# Substitutions in a nanobody against an anti-sigma factor antagonist

The target is an anti-sigma factor antagonist from Spirochaetota.

Target sequence: MDHLNITERQGDTYVMLEIIGTVNSYTYSDFQQRVYNLIERTNLVLDMARVSSLSSSGLGVLMSAVEIGQERGHRLYIMNPSEIVRMAIDSTGFPELFPIIRSLNEVR

Starting nanobody, numbered sequentially rather than by an antibody scheme: QLQLVESGGGLVQAGGSLRLSCTASGSTWFAGWFRQGPGKEREFVAVISRSGRLTYYVDSVKGRFTISRDNAKNTLYLQMNSLKSEDTAVYYCAANADSINLPLYWGKGTRVTVSS

Predicted structure:
């Protein structure tokens, strides 16, 4: 069974989730639930530096979270995306929709 | 595989308007427009999210172009107003198929020529 570990940290104006491992059809429900719940209520930073795999289901969660954030007035940030996450974002053809940051100092 | 067919291109006077359409053979997620002017690289123009609530435009078209979509018809639109000669290009529709891995597909393009 694929493994996904999500750790939550509270910031001043945001919550950060550190995402480690694989986001696929077996693990995405936990990823989706955590991401949607938080972006609905606060600014959200996803530290995706240690994501080893991102399925279309996982990418769909990111695409939907950007929209939920827009509706609620909350910002989604993708911090330090791993090469696989960056490739997935680029493969959408529209990376402009995903705010990418390198450090928490860039969170507004 | 997803098929994208653009239409609505043509010759128009500067200051005029055109509406481009792109019909997809199936459901799409993100969808957008790119263009390639004479002797130039293809450049991003606009994108719209699946719900239609999130849009982005290249700076040079903000306020003049409006992207929209009708998901019931699998159709993407680009309303182009206040056209300038620098808007002359082949316009390409591109979209992520609403399927496994969300692959990006491209149309063959429609030509827009803006005359002085």
């Amino acid at each position: 069974m694929d493994h996904l570990n999500i750790t939550e940290r509270q910031g001043d104006t945001y919550v950060m989730l550190e995402i480690i491992g694989t986001v696929n059809s077996y693990t995405y429900s936990d990823f989706q639930q955590r991401v949607y719940n938080l972006i609905e209520r606060t600014n959200l930073v996803l530290d995706m530096a240690r994501v080893s795999s991102l399925s279309s289901s996982g990418l769909g969660v990111l695409m939907s979270a950007v929209e939920i954030g827009q509706e609620r007035g909350h910002r989604l940030y993708i911090m330090n995306p791993s090469e696989i996450v960056r490739m997935a974002i680029d493969s959408t053809g529209f990376p402009e929709l995903f705010p990418i940051i390198r450090s928490l100092n860039e969170v507004r | 595989q997803l098929q994208l067919v653009e239409s609505g291109g043509g010759l128009v006077q500067a200051g005029g308007s055109l509406r481009l359409s792109c019909t997809a053979s199936g459901s799409t997620w993100f969808a957008g427009w790119f263009r390639q002017g004479p002797g130039k690289e293809r450049e991003f123009v606009a994108v719209i999210s699946r719900s239609g609530r999130l849009t982005y435009y290249v700076d040079s078209v903000k306020g003049r172009f409006t992207i929209s979509r009708d998901n019931a018809k699998n159709t993407l639109y680009l309303q182009m107003n206040s056209l300038k000669s620098e808007d002359t290009a082949v316009y390409y529709c591109a979209a992520n198929a609403d399927s496994i891995n969300l692959p990006l597909y491209w149309g063959k393009g429609t030509r827009v020529t803006v005359s002085s």

All structures and binding outcomes described here are computational predictions, not laboratory measurements.

## Arg50→Trp and Ile100→Phe

Arg50→Trp with Ile100→Phe gives a predicted gain over the starting design and becomes the current lead. Binder Trp50 gives up the backbone hydrogen bond between arginine and target Glu67 and finds no lasting partner. Binder Phe100 packs against target Ser57, whereas isoleucine only grazes target Ser56. The binder's Leu54 and Leu102 also gain contacts with target Glu67 and Ser56, respectively. Added packing may outweigh the lost bond, but neither substitution can be credited alone.

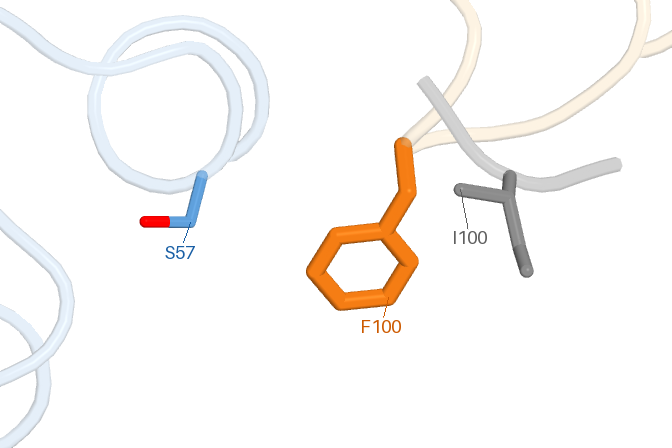
Binder Ile100→Phe near target Ser57, with the earlier binder overlaid on the new pose (old side chain gray, new orange, target blue). Only one of the repeated predictions is pictured each time, with dashes for its possible hydrogen bonds; the text goes by what most predictions agree on, which may be fewer bonds.

## Arg53→Lys and Ser99→Met

The variant carrying Arg53→Lys and Ser99→Met ranks better than the current lead, and both are kept. Binder Lys53 preserves arginine's packing and salt bridge with target Glu71. Binder Ser99 only brushes target Ser56 and Gly60, while the longer methionine lies against target Tyr28, Gly60 and Val61. This nonpolar contact plausibly helps, although its effect is not isolated.

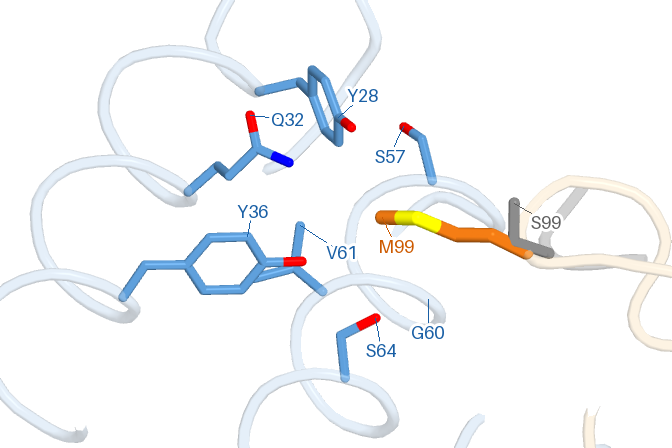
Binder Ser99→Met with target Tyr28, Gly60, Val61 and their neighbours.

## Ser49→Arg

Ser49→Arg causes a large predicted loss and is dropped. Binder Ser49 sits against target Glu67 and hydrogen-bonds to it; with arginine, the nanobody cannot be placed reliably. Arginine complements glutamate in charge but is probably too long for this site.

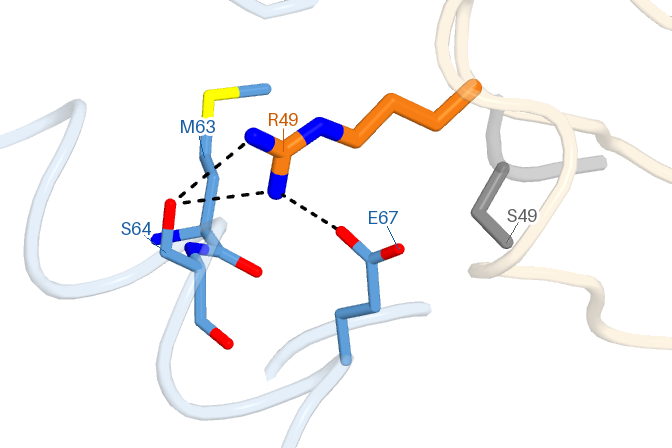
Binder Ser49→Arg beside target Met63, Ser64 and Glu67.

## Ala94→Ile

Ala94→Ile leaves the ranking essentially unchanged and is not adopted. Isoleucine packs against target Phe94, which alanine scarcely reaches. Elsewhere, binder Leu54 meets target Leu97, binder Thr55 forms a backbone hydrogen bond with target Gln70, and binder Asn96 bonds to the backbone of target Thr92. However, binder Met99 loses its packing against target Tyr28, Gly60 and Val61, so the changes may cancel.

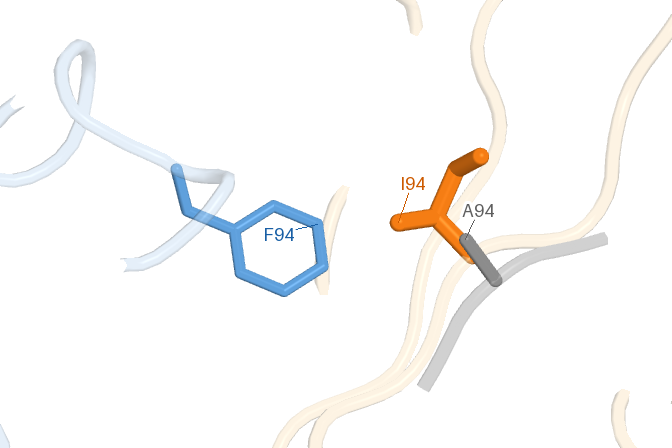
Binder Ala94→Ile next to target Phe94.

## Phe30→Glu and Leu102→Thr

With Phe30→Glu and Leu102→Thr, the design comes out far behind in the prediction, and the current lead stands. In that lead, binder Phe30 rests on target Met63, Phe94 and Leu97, and binder Leu102 on target Ser56, Leu59 and Met63. The variant has no dependable pose. Charged or polar replacements probably suit this largely hydrophobic surface poorly.

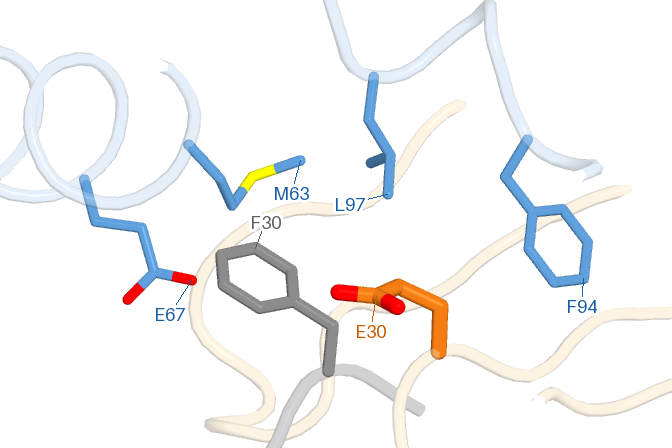
Binder Phe30→Glu among target Met63, Glu67, Phe94 and Leu97.

## Val47→Phe and Met99→Tyr

Val47→Phe combined with Met99→Tyr ranks far worse, and neither is retained. Binder Val47 normally contacts target Phe94 and Leu97, and binder Met99 contacts target Tyr28, Gly60 and Val61. With both aromatic replacements, the binding geometry is uncertain. Either ring might crowd a site that accommodates a smaller or more flexible side chain.

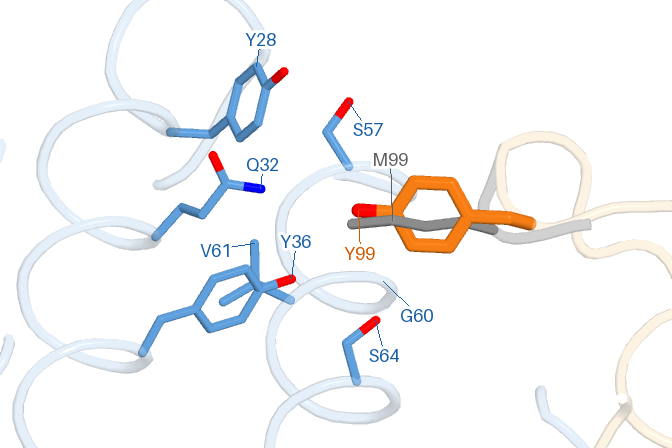
Binder Met99→Tyr with nearby target residues, including Tyr28, Gly60 and Val61.

## Gly52→Ser

The modelled interaction gets stronger with Gly52→Ser, which joins the current lead. Neither residue touches the target consistently, so direct contacts do not explain the gain. Binder Leu54 does gain packing against target Leu97, perhaps because serine restricts the loop more than glycine does.

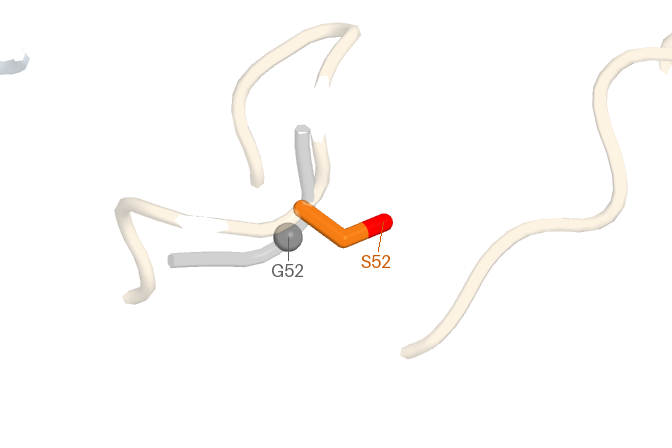
Binder Gly52→Ser, with no target residue near enough to draw.

## Asn96→Ile

Asn96→Ile weakens the modelled interaction and is set aside. Isoleucine packs against target Met63 and Phe94, where asparagine only skims Met63, and binder Trp29 gains contact with target Ser64. Meanwhile, binder Leu54 loses its packing against target Glu67, as does binder Phe100 against target Ser57. The branched side chain may gain local contact at the expense of the wider fit.

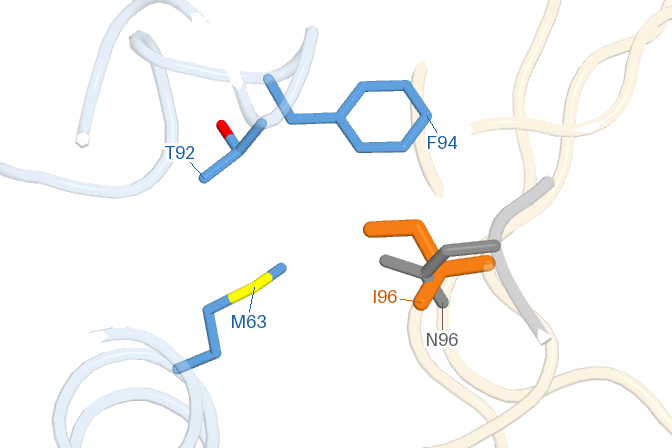
Binder Asn96→Ile facing target Met63, Thr92 and Phe94.

## Ser51→Ile and Leu54→Ala

A large predicted loss follows Ser51→Ile with Leu54→Ala, and the pair is discarded. Binder Ser51 hydrogen-bonds to target Glu67, while binder Leu54 lies across target Val66, Glu67, Gln70 and Leu97. Removing the hydroxyl, shortening the leucine or both could explain why no trustworthy complex emerges.

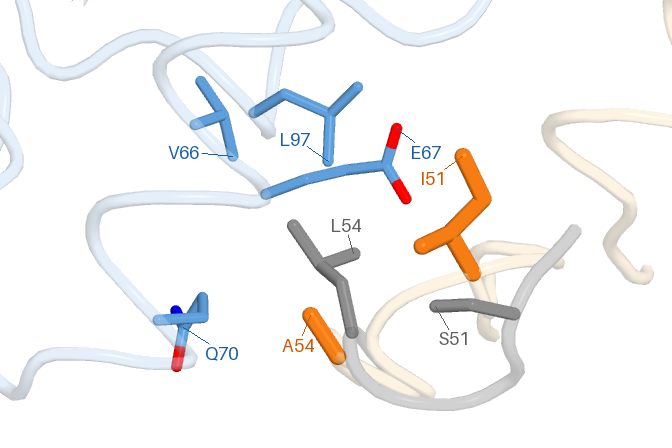
Binder Ser51→Ile and Leu54→Ala near target Val66, Glu67, Gln70 and Leu97.

## Leu54→Trp and Met99→Ile

Together, Leu54→Trp and Met99→Ile rank far worse than the current lead, which stays. They replace the binder leucine against target Val66, Glu67, Gln70 and Leu97 and the methionine against target Gly60 and Val61. The new contacts cannot be assigned with confidence. Both replacements are hydrophobic, suggesting that shape matters at one or both sites.

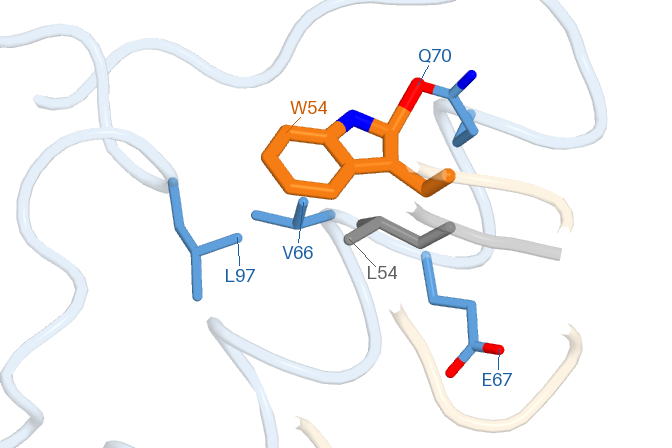
Binder Leu54→Trp with target Val66, Glu67, Gln70 and Leu97.

## Leu54→Lys and Ala94→Lys

Leu54→Lys plus Ala94→Lys falls far behind in the prediction and is not kept. No reliable pose results. One lysine replaces the binder leucine packed against target Val66, Glu67, Gln70 and Leu97; the other replaces an alanine at the edge of target Phe94. Burying charge at either site could be costly, even with a glutamate nearby.

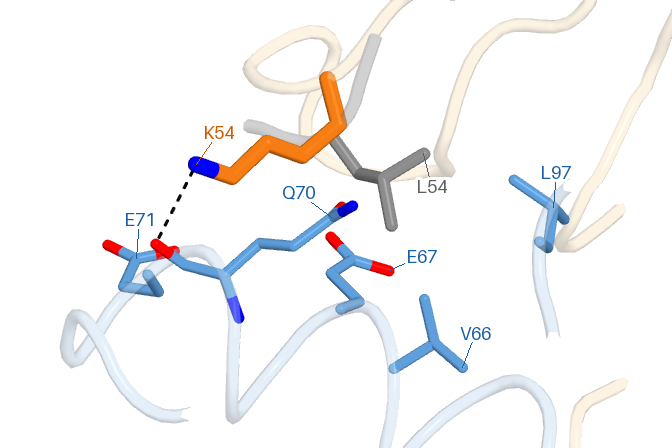
Binder Leu54→Lys alongside target Val66, Glu67, Gln70, Glu71 and Leu97.

## Ser49→Thr

Ser49→Thr alone produces a large predicted loss, so serine remains. Threonine retains a hydroxyl like the one that bonds to target Glu67, yet the nanobody's placement becomes uncertain. The site apparently has little tolerance for even an added methyl group.

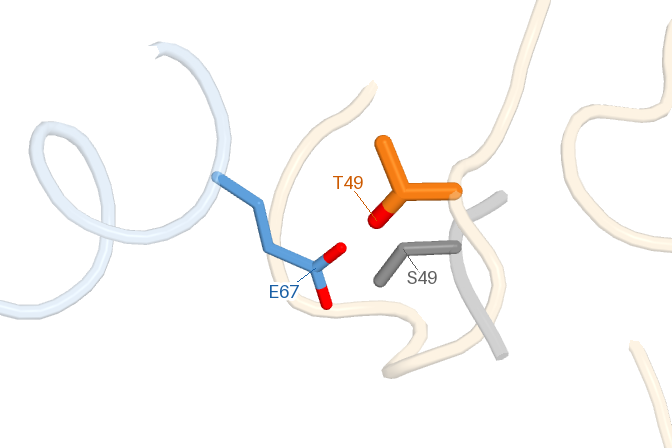
Binder Ser49→Thr beside target Glu67.

## Ser49→Lys and Ser51→Asn

The modelled interaction becomes much weaker with Ser49→Lys and Ser51→Asn, and both are dropped. Binder Lys49 forms a salt bridge with target Glu67, but both serine hydrogen bonds to that residue disappear, and binder Asn51 has no stable partner. Packing is also lost between binder Trp29 and target Gly60 and Met63, and between binder Lys53 and target Glu71. The new charge pair seems a poor substitute for the close fit of two serines.

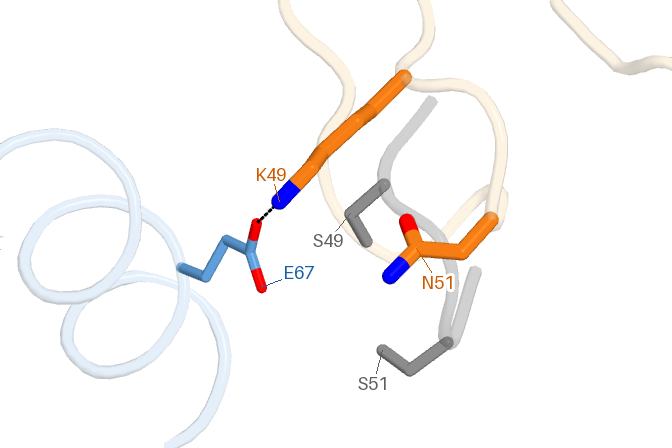
Binder Ser49→Lys and Ser51→Asn around target Glu67.

## Asn96→His

Asn96→His comes out ahead in the prediction and enters the current lead. Where asparagine makes only glancing contact with target Met63, histidine hydrogen-bonds to the backbone of target Thr92 and packs against target Thr92 and Phe94. Binder Tyr56 also reaches target Leu97. The flat, polar ring probably helps by combining packing with a hydrogen bond, which isoleucine's side chain cannot form and asparagine makes only in some models.

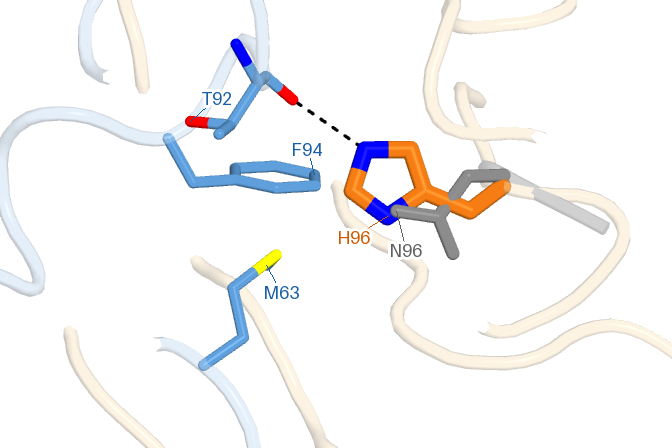
Binder Asn96→His with target Met63, Thr92 and Phe94.

## Lys53→Gly and Met99→Ser

Lys53→Gly with Met99→Ser ranks far worse and is not carried forward. Glycine removes the packing and salt bridge with target Glu71. Binder Met99 touches the target only lightly in the current lead, as does its replacement, which hints at a larger role for position 53 without isolating it. Binder Leu104 also loses target Gly93. New contacts from binder Trp29 to target Ser64 and Glu67, and from binder Phe30 to that glutamate, apparently do not compensate.

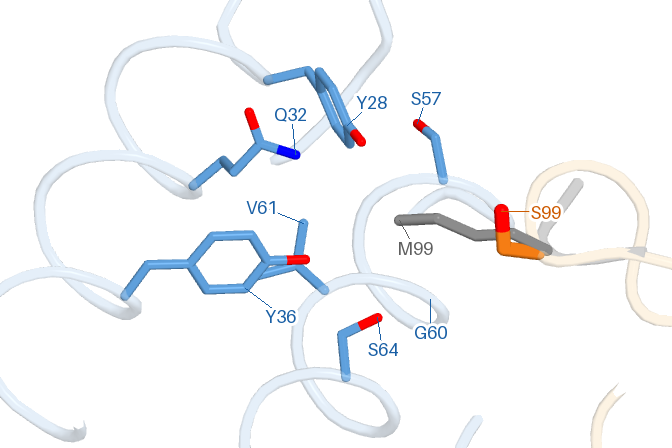
Binder Met99→Ser amid target residues including Tyr28, Gly60 and Ser64.

## Ser49→Thr and Thr55→Ala

Pairing Ser49→Thr with Thr55→Ala gives a large predicted loss, leaving the current lead in place. Binder Thr49 still touches target Glu67 but lacks serine's hydrogen bond, and binder Ala55 loses a marginal contact with target Gln70. Binder Leu54 parts from target Val66 and Glu67, and binder Leu104 from target Gly93. In exchange, binder Trp29 meets target Ser64, and binder Ser51 and Lys53 gain backbone hydrogen bonds with target Glu67 and Gln70, respectively. Given its effect alone, Ser49→Thr is the likely cause.

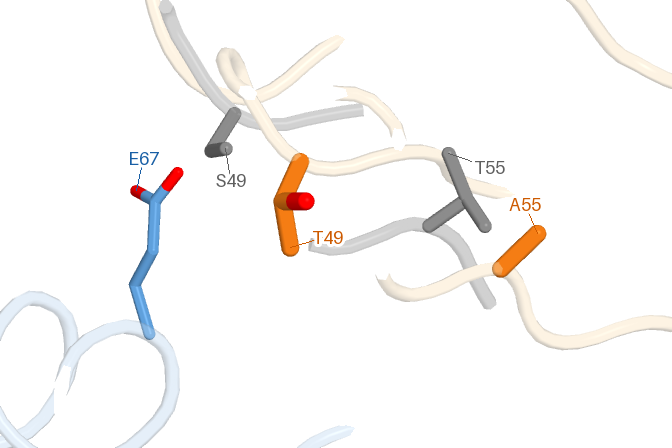
Binder Ser49→Thr and Thr55→Ala with target Glu67.

## The final design and what the predictions favor

The best design carries Arg50→Trp, Gly52→Ser, Arg53→Lys, Asn96→His, Ser99→Met and Ile100→Phe. It ranks far better than the starting nanobody, and its interface is predicted with confidence.

Final sequence: QLQLVESGGGLVQAGGSLRLSCTASGSTWFAGWFRQGPGKEREFVAVISWSSKLTYYVDSVKGRFTISRDNAKNTLYLQMNSLKSEDTAVYYCAAHADMFNLPLYWGKGTRVTVSS

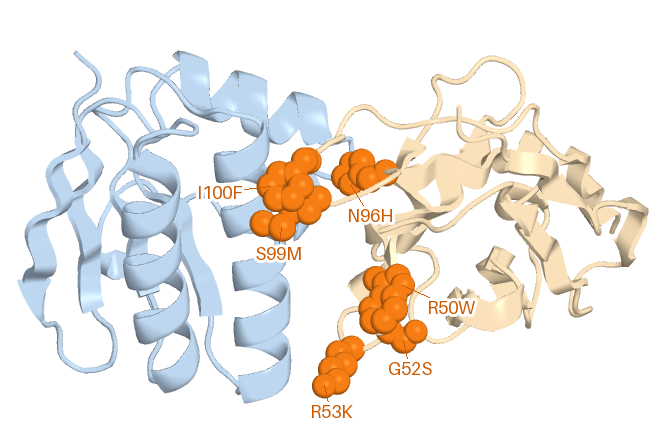
The final complex, with the target pale blue, the binder pale orange and the substituted side chains as orange spheres.

The predictions favor hydrophobic and aromatic cover over target Met63, Phe94, Leu97 and their surroundings, supplied by binder Trp29, Phe30, Phe34, Phe44, Val47, Tyr56, Leu102 and Leu104. At binder position 96, they prefer histidine, which both packs and hydrogen-bonds to the backbone of target Thr92.

Along the target's polar helix face, they favor small hydrogen-bonding side chains, binder Ser49 and probably Ser51, against target Glu67. Binder Lys53 supplies a positive charge for target Glu71, and the medium-sized binder Leu54 fits against target Val66, Glu67 and Gln70. Serine is preferred to glycine at binder position 52 despite having no lasting target contact. Binder Trp50, Met99 and Phe100 come from paired substitutions and are not among the final design's firm contacts, so their individual value is uncertain.

The clearest change to avoid is enlarging binder Ser49, even to offer a salt bridge; isoleucine at binder position 96 is also disfavored. Paired variants further suggest avoiding charge against the hydrophobic patch, extra bulk at binder Val47, replacement of binder Leu54 and removal of the positive side chain at binder position 53.